Antibody Fv design against a halobacterial growth inhibitor

The target was a growth inhibitor from Halobacteria.

Target sequence: MTYAQGSIVLVENPYAAGLRPVMIVSNPSRPYQGKQYTVAIVTTTERDEAIRLEADDLTEGAINVHPSFVNPWSVHEFEHTEIDRRVAQVSPDVIRAVANGIARYVEPSP

Starting Fv, with heavy (H:) and light (L:) chains each numbered sequentially: VH: QVQLVQSGAEVKKPGSSVKVSCKASGGNFSHLAFSWVRQAPGQGLEWMGGIDLLDGKTNYAQKFQGRVTITADESTSTAYMELSSLRSEDTAVYYCARAVFVLSKSTGGVHLVLDIWGQGTTVTVSS VL: QSALTQPASVSASPGQSITISCTGTSSDVGRTFLASWYQQHPGKAPKLLIFDDSKRSSGVSHRFSGSKSGNTASLTISGLQAEDEADYYCASWYSSRVYVFGTGTKVTVL

Structure prediction before any mutation:
Amino acid sequence: MTYAQGSIVLVENPYAAGLRPVMIVSNPSRPYQGKQYTVAIVTTTERDEAIRLEADDLTEGAINVHPSFVNPWSVHEFEHTEIDRRVAQVSPDVIRAVANGIARYVEPSP
Amino acid sequence: QVQLVQSGAEVKKPGSSVKVSCKASGGNFSHLAFSWVRQAPGQGLEWMGGIDLLDGKTNYAQKFQGRVTITADESTSTAYMELSSLRSEDTAVYYCARAVFVLSKSTGGVHLVLDIWGQGTTVTVSS
Amino acid sequence: QSALTQPASVSASPGQSITISCTGTSSDVGRTFLASWYQQHPGKAPKLLIFDDSKRSSGVSHRFSGSKSGNTASLTISGLQAEDEADYYCASWYSSRVYVFGTGTKVTVL
């Protein structure tokens, strides 16, 4: 089983006990996709630079997502075995916005 | 909104199995998660396990591991809990409940709540 | 099995306030302990009152409030009324696999 791009999945927080949501941002072309994933952190802290998620931004899901945020500057890697479960799917528009945000912060300096 | 209606009361003999149904209406069934909770006469609530339909993942309380099976049938919008090798101590009311994952604003962690409950199904185990 | 300990019973007269405690018995409780509270009238299914330690569920009276300090969560009922006579359970999701109810508290309105 492979988690699709735009899945919101639960992972163990490496800095504190408990499960946290992250968004899978990697696509099928990523090396080792399906065994490993590139993710962006999902949080409740509002920042102007973050991608805001509303309930209508989820196309599938059982998680209660009040205004929450995807931080495109907070990118991490997780193994498939570190993912507890998939709880939601974001819309294609959100995938695009997050991808653009990630690109903004890693592109060459002007 | 979402409503959960359970199957009727059952009387069972020791050593047999029971399968309780929980029919959901008013929501998108494939997006739901469910827990099963039982309550013996005069006793507290006891979580048995649950299923997350979006991922197909099931989890069982250690006490019931090996005796409980939680399933769902998307075509009938119905979740099921089956308990095998029944004993008199399994006499209880069995509830299904919708499970919701909540992102905590204070900690940033995820919590599970049971926000909508079925009416309960009485299972009596006697010889 | 791990348990959340509550007083067996609490009683008070109409109009008074009561507080029900819920204390973890495991050292791991404090790291992931987010309390929910359920009300159960005789012969009826439980009803969610409080989640995320202090947030009221939809339609729940403001007379119900929740708090947490360390490994102890508290439910306070102010302005006690006859219909508040019920059993009350705290609960928590200790890990990705374990949901635990407290021992339960019977509230009697004198």

All structures and binding outcomes below came from computation, not experiment.

Mutant 1 was H:Val100→Gln in CDR-H3, where the valine only grazed target Asn64. Computed binding was essentially unaltered, and the starting design was retained. The glutamine brushed target Ala62 instead, apparently trading one marginal contact for another.

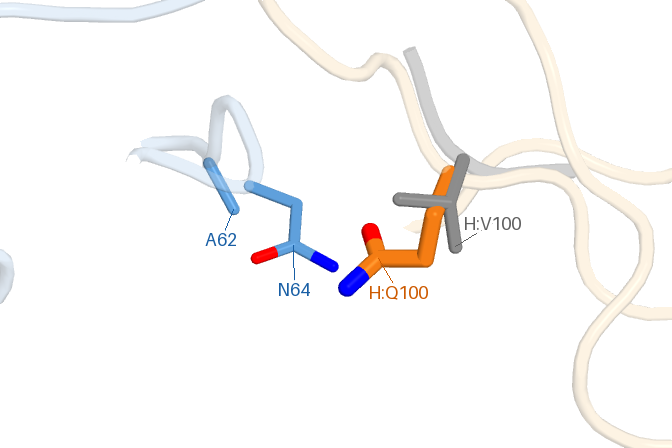
H:Val100→Gln near target Ala62 and Asn64, with the old side chain gray, the new one orange and target residues blue. Each close-up shows one of several predicted models, with close polar atoms joined by dashes; a bond that most other predictions lack is treated as absent in the text.

Mutant 2 was H:Asp55→Ser in CDR-H2, where the aspartate lay against target Arg85. In silico, affinity stayed about level, and the change was not kept. Serine held the same contact while H:Asp52 gained a salt bridge to that arginine, perhaps compensating for the removed charge.

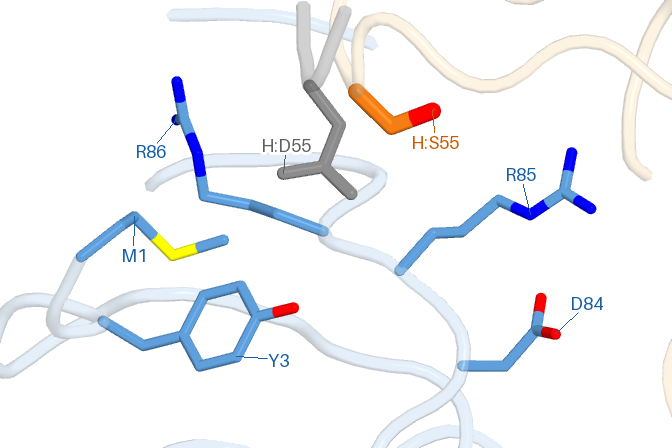
H:Asp55→Ser with target Asp84, Arg85 and Arg86.

Mutant 3 was H:Leu103→Ile in CDR-H3, where the leucine touched target Pro21, Thr43 and Thr44. Against the starting design it was predicted to bind more strongly, and it became the best design so far. Isoleucine packed against target Pro21 and Ile63 and made a backbone-to-backbone hydrogen bond with Asn64. Nearby, H:Val102 met target Asn64, and the H:Lys105 backbone bonded to target Thr44. Beta-branched residues favor an extended backbone, which may have helped the loop pair with the target.

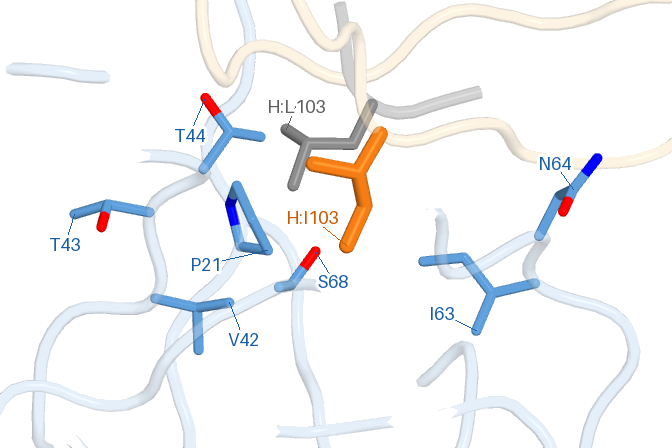
H:Leu103→Ile among target Pro21, Thr43, Thr44, Ile63 and Asn64.

Mutant 4 was H:Leu54→Phe in CDR-H2, where the leucine rested on target Val87. Computed binding was tighter, and the change was carried forward. The ring spanned target Glu60, Gly61, Arg86, Val87 and Ala88, and H:Asp52 formed a salt bridge with target Arg85. The larger, flat side chain probably covered a surface between loop and strand that leucine had only partly reached.

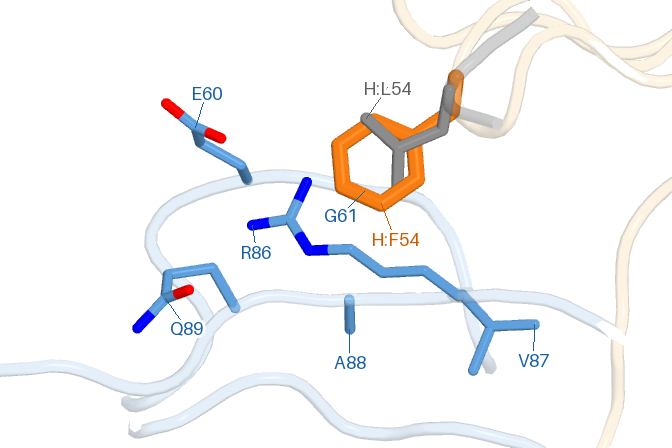
H:Leu54→Phe with target Glu60, Gly61 and Arg86 through Gln89.

Mutant 5 was H:Thr58→Ala, at a CDR-H2 position with no consistent target contact. In silico, it lowered affinity and was dropped. Alanine made no lasting contact either, but H:Asp55 lost its hold on target Arg85 and Arg86, and H:His31 its hydrogen bond to target Gly61. The threonine may have supported the loop's shape.

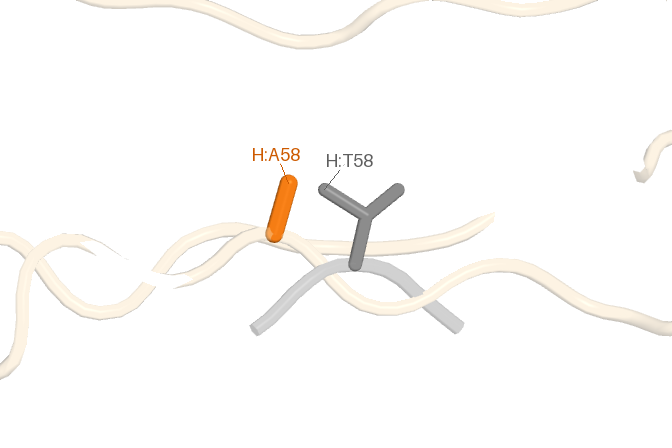
H:Thr58→Ala, with no target residue near enough to draw.

Mutant 6 was H:Leu114→Phe, at a CDR-H3 position that did not reliably touch the target. Compared with the best design so far, predicted binding was weaker, so leucine stayed. The phenylalanine also remained off the target, and the only new contact, H:Asp55 against target Arg86, did not explain the loss.

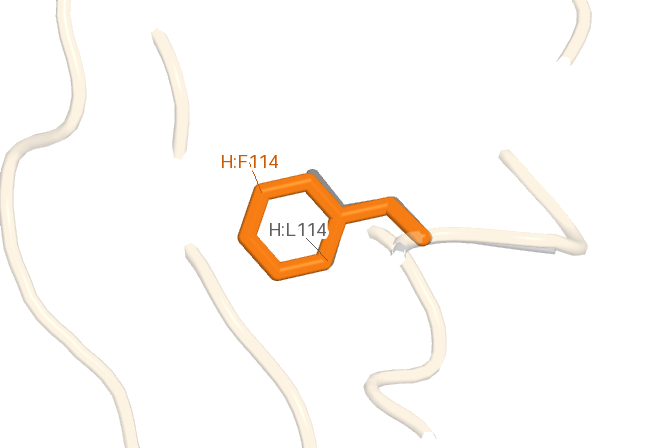
H:Leu114→Phe, with no target residue in drawing range.

Mutant 7 was L:Lys55→Leu in CDR-L2, where the lysine just reached target His66. Computed binding was about the same, and the change was set aside. Leucine touched the histidine just as lightly, probably too little for its hydrophobicity to matter.

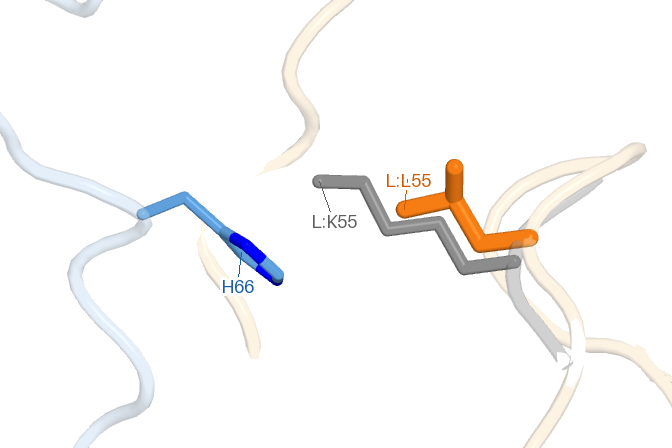
L:Lys55→Leu beside target His66.

Mutant 8 was H:Val102→Gln in CDR-H3, where the valine sat against target Asn64. In silico, affinity fell, and valine was retained. Glutamine kept that contact, but H:Ile103 parted from target Val65, L:Phe51 left target His66, and the H:Gly108 backbone lost a hydrogen bond to target Arg20. Replacing a beta-branched residue with a flexible one may have loosened the loop.

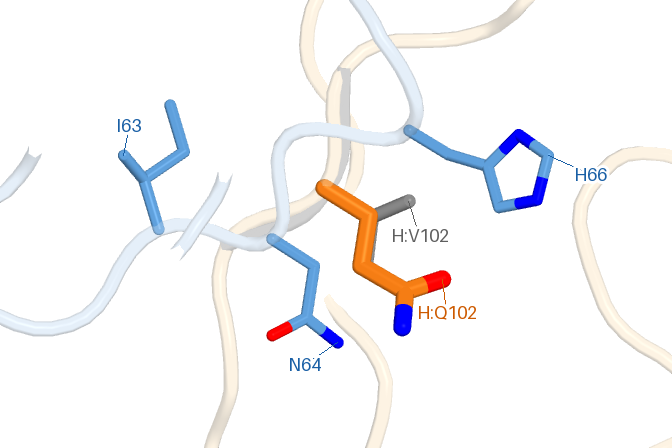
H:Val102→Gln with target Ile63, Asn64 and His66.

Mutant 9 was H:Phe54→Pro, replacing the ring that covered target Glu60, Gly61 and Arg86 through Ala88. Relative to the best design so far, predicted binding was far weaker, and the mutant was discarded. Proline merely skimmed target Arg86, and H:His31 lost its bond to target Gly61. Lost packing was the likely cause, possibly compounded by proline's constraint on the backbone.

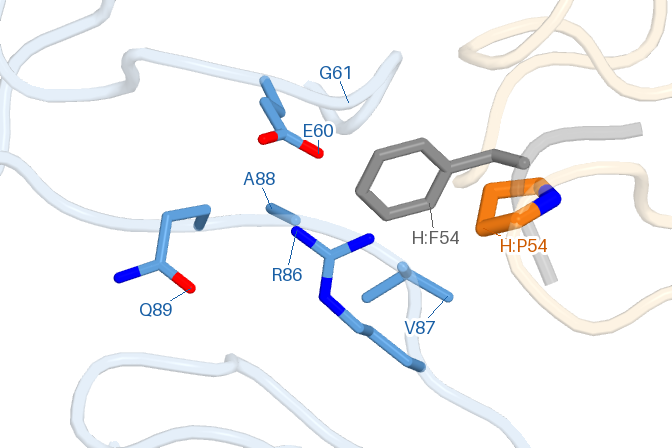
H:Phe54→Pro with target Glu60, Gly61 and Arg86 through Gln89.

Mutant 10 was H:Asn59→Glu + H:Phe101→Asn. The CDR-H2 asparagine had hydrogen-bonded to target Arg85, while the CDR-H3 phenylalanine lay against target Ile63, Arg85 and Val87 and paired backbones with Asn64. Computed binding was much weaker, and neither change was kept. H:Glu59 formed a salt bridge with target Arg85 but sat near the like-charged Asp84, which lost its bond to L:Ser96. H:Asn101 preserved the backbone pairing but packed only against target Ile63. Repulsion, loss of the ring or both could have been responsible.

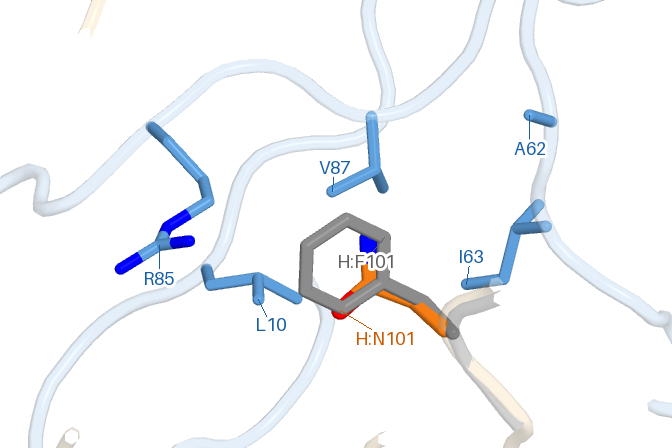
H:Phe101→Asn among target Leu10, Ile63, Arg85 and Val87.

Mutant 11 was H:Val110→Thr + L:Arg31→Gln. The CDR-H3 valine had contacted target Leu10 and Pro21 and paired backbones with Leu19, while the CDR-L1 arginine grazed target Ala17. In silico, affinity dropped sharply, and the pair was rejected. Threonine added a hydrogen bond to the target Leu19 backbone but lost Pro21, and the glutamine still only brushed Ala17. The H:Asp52 salt bridge also disappeared. A hydroxyl probably suited this hydrophobic patch poorly, though neither change was tested alone.

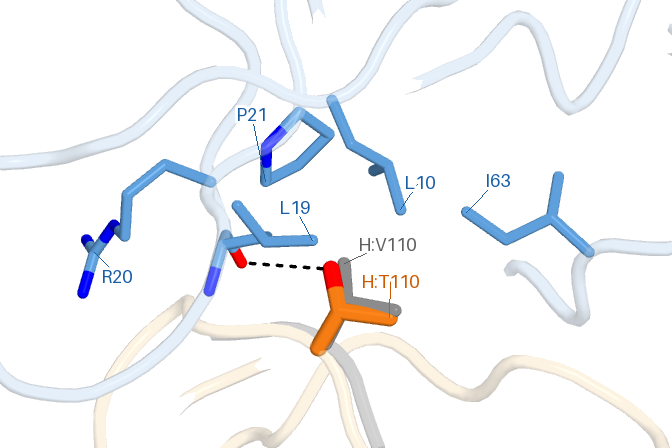
H:Val110→Thr with target Leu10, Leu19 and Pro21.

Mutant 12 was H:Val100→Gln + H:Gly109→Leu, both in CDR-H3. The valine had no stable target contact, and the glycine lightly touched target Leu19 and Arg20. Against the best design so far, predicted binding was stronger, and both changes were carried forward. H:Gln100 hydrogen-bonded to the target Ala62 backbone and H:Leu109 settled against target Gly18 and Arg20, although H:Gly108 lost its bond to that arginine. Since the glutamine alone had been neutral in mutant 1, the added leucine packing seemed the likelier source. The background had changed, however, and the new hydrogen bond may also have contributed.

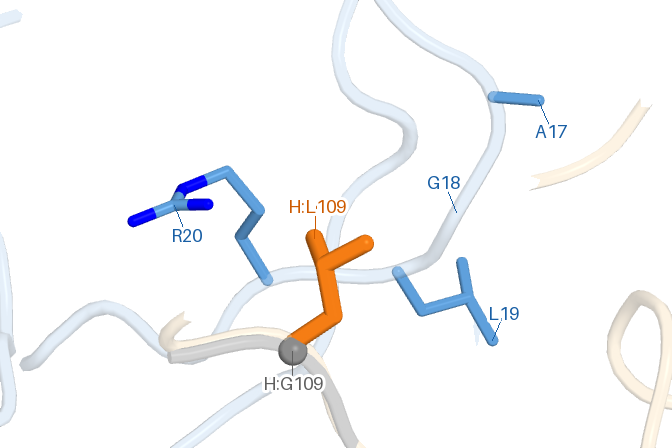
H:Gly109→Leu alongside target Ala17 through Arg20.

Mutant 13 was H:Asp55→Trp + L:Arg31→Asn. The aspartate had rested against target Arg85 and bonded to the Arg86 backbone, while L:Arg31 lay on target Ala17. Computed binding was far weaker, and both changes were dropped. The complex could not be modelled reliably, leaving the new contacts unknown. With serine tolerated earlier at H:55, crowding by tryptophan was plausible, but the light-chain change could not be excluded.

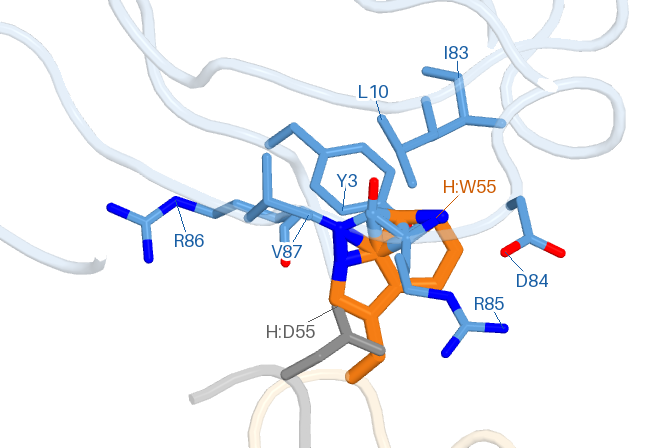
H:Asp55→Trp near target Asp84, Arg85, Arg86 and Val87.

Mutant 14 was H:Phe54→Gly + H:Leu109→His. The phenylalanine had bridged target Glu60, Gly61 and Arg86 through Ala88, and the leucine had covered target Gly18 and Arg20. In silico, affinity was much lower, and the pair was not kept. Glycine offered only a backbone hydrogen bond to target Arg86, and H:His31 came away from target Gly61. H:His109 retained the leucine's contacts and added a bond to the target Ala17 backbone. Together with mutant 9, this pointed to the missing ring as the likelier cause.

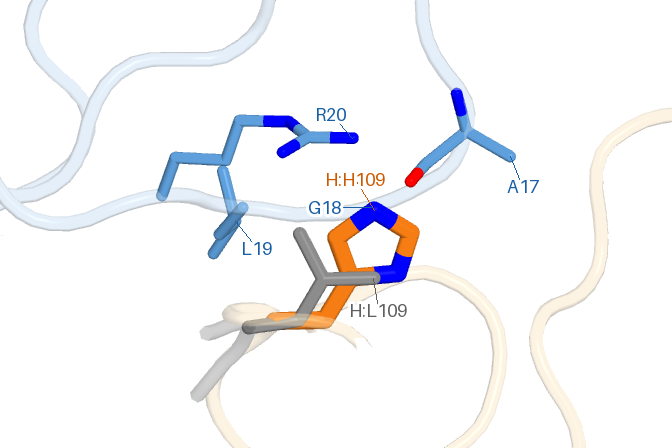
H:Leu109→His alongside target Ala17 through Arg20.

Mutant 15 was H:Ser104→Thr in CDR-H3, where the serine made glancing contact with target Thr44. It was predicted to be roughly equivalent to the best design so far, which stayed in place. Threonine's contact was equally slight, suggesting that the extra methyl group found little to pack against.

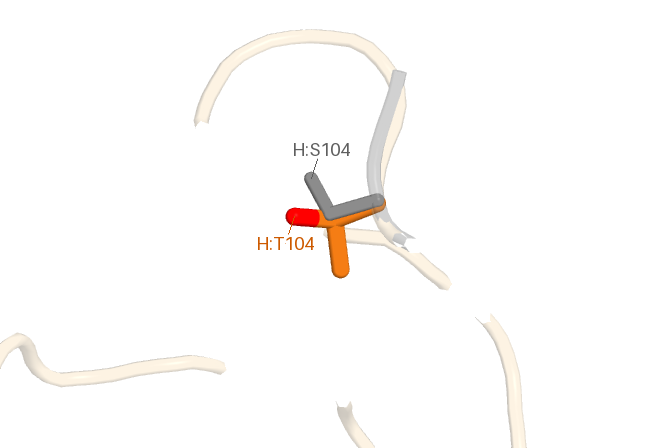
H:Ser104→Thr, with no target residue close enough to show.

Mutant 16 was H:His31→Lys + H:Gln100→Gly. The CDR-H1 histidine had lain against target Glu60 and Gly61, bonding to the Gly61 backbone, and the glutamine had bonded to target Ala62. Computed binding was weaker, and neither change was adopted. Lysine still touched target Glu60, without a salt bridge, and bonded to the Thr59 backbone instead. Glycine made no lasting contact. Losing the bonds to target Gly61 and Ala62 may have mattered, but the two changes were not separated.

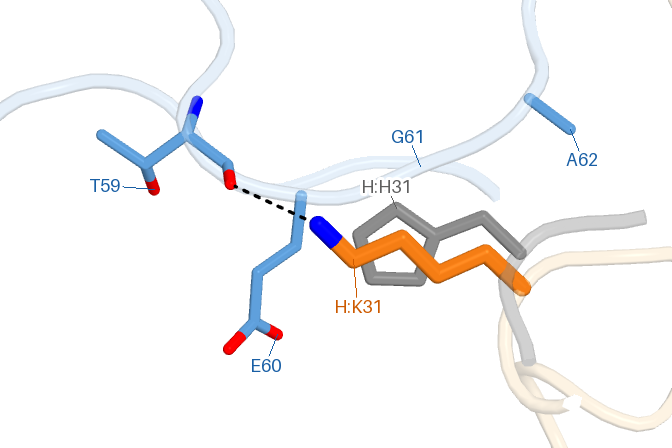
H:His31→Lys with target Thr59 through Ala62.

The best design overall was mutant 12, carrying H:Leu54→Phe + H:Val100→Gln + H:Leu103→Ile + H:Gly109→Leu. Its predicted binding was far stronger than that of the starting design, with moderate confidence in the modelled interface.

Final design: VH: QVQLVQSGAEVKKPGSSVKVSCKASGGNFSHLAFSWVRQAPGQGLEWMGGIDLFDGKTNYAQKFQGRVTITADESTSTAYMELSSLRSEDTAVYYCARAQFVISKSTGLVHLVLDIWGQGTTVTVSS VL: QSALTQPASVSASPGQSITISCTGTSSDVGRTFLASWYQQHPGKAPKLLIFDDSKRSSGVSHRFSGSKSGNTASLTISGLQAEDEADYYCASWYSSRVYVFGTGTKVTVL

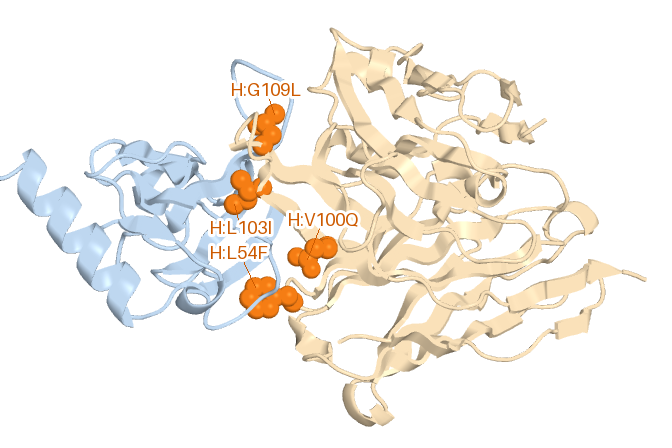
The final complex, with the target pale blue, the binder pale orange and side chains that differ from the start as orange spheres.

For this target, the predictions favored hydrophobic packing around a CDR-H3 that paired backbones with target Asn64 and Leu19. The clearest preferences, each isolated by a single change, were an aromatic ring at H:54 between target Gly61 and Val87, and beta-branched residues at H:102 and H:103 beside target Asn64. Paired changes gave less certain support to phenylalanine at H:101, valine at H:110 over target Leu10 and Pro21, and a side chain such as leucine at H:109 against target Gly18 and Arg20. The favored polar contacts ran from H:His31 and H:Gln100 to the target backbone, from H:Asp52 to target Arg85, and from L:Ser96 to target Asp84.

The predictions argued against removing the ring at H:54 and against treating H:Thr58 or H:Leu114 as free to change because they lacked target contacts. More tentatively, they disfavored polar residues at H:101 and H:110, bulk at H:55, and a negative charge at H:59 next to target Asp84.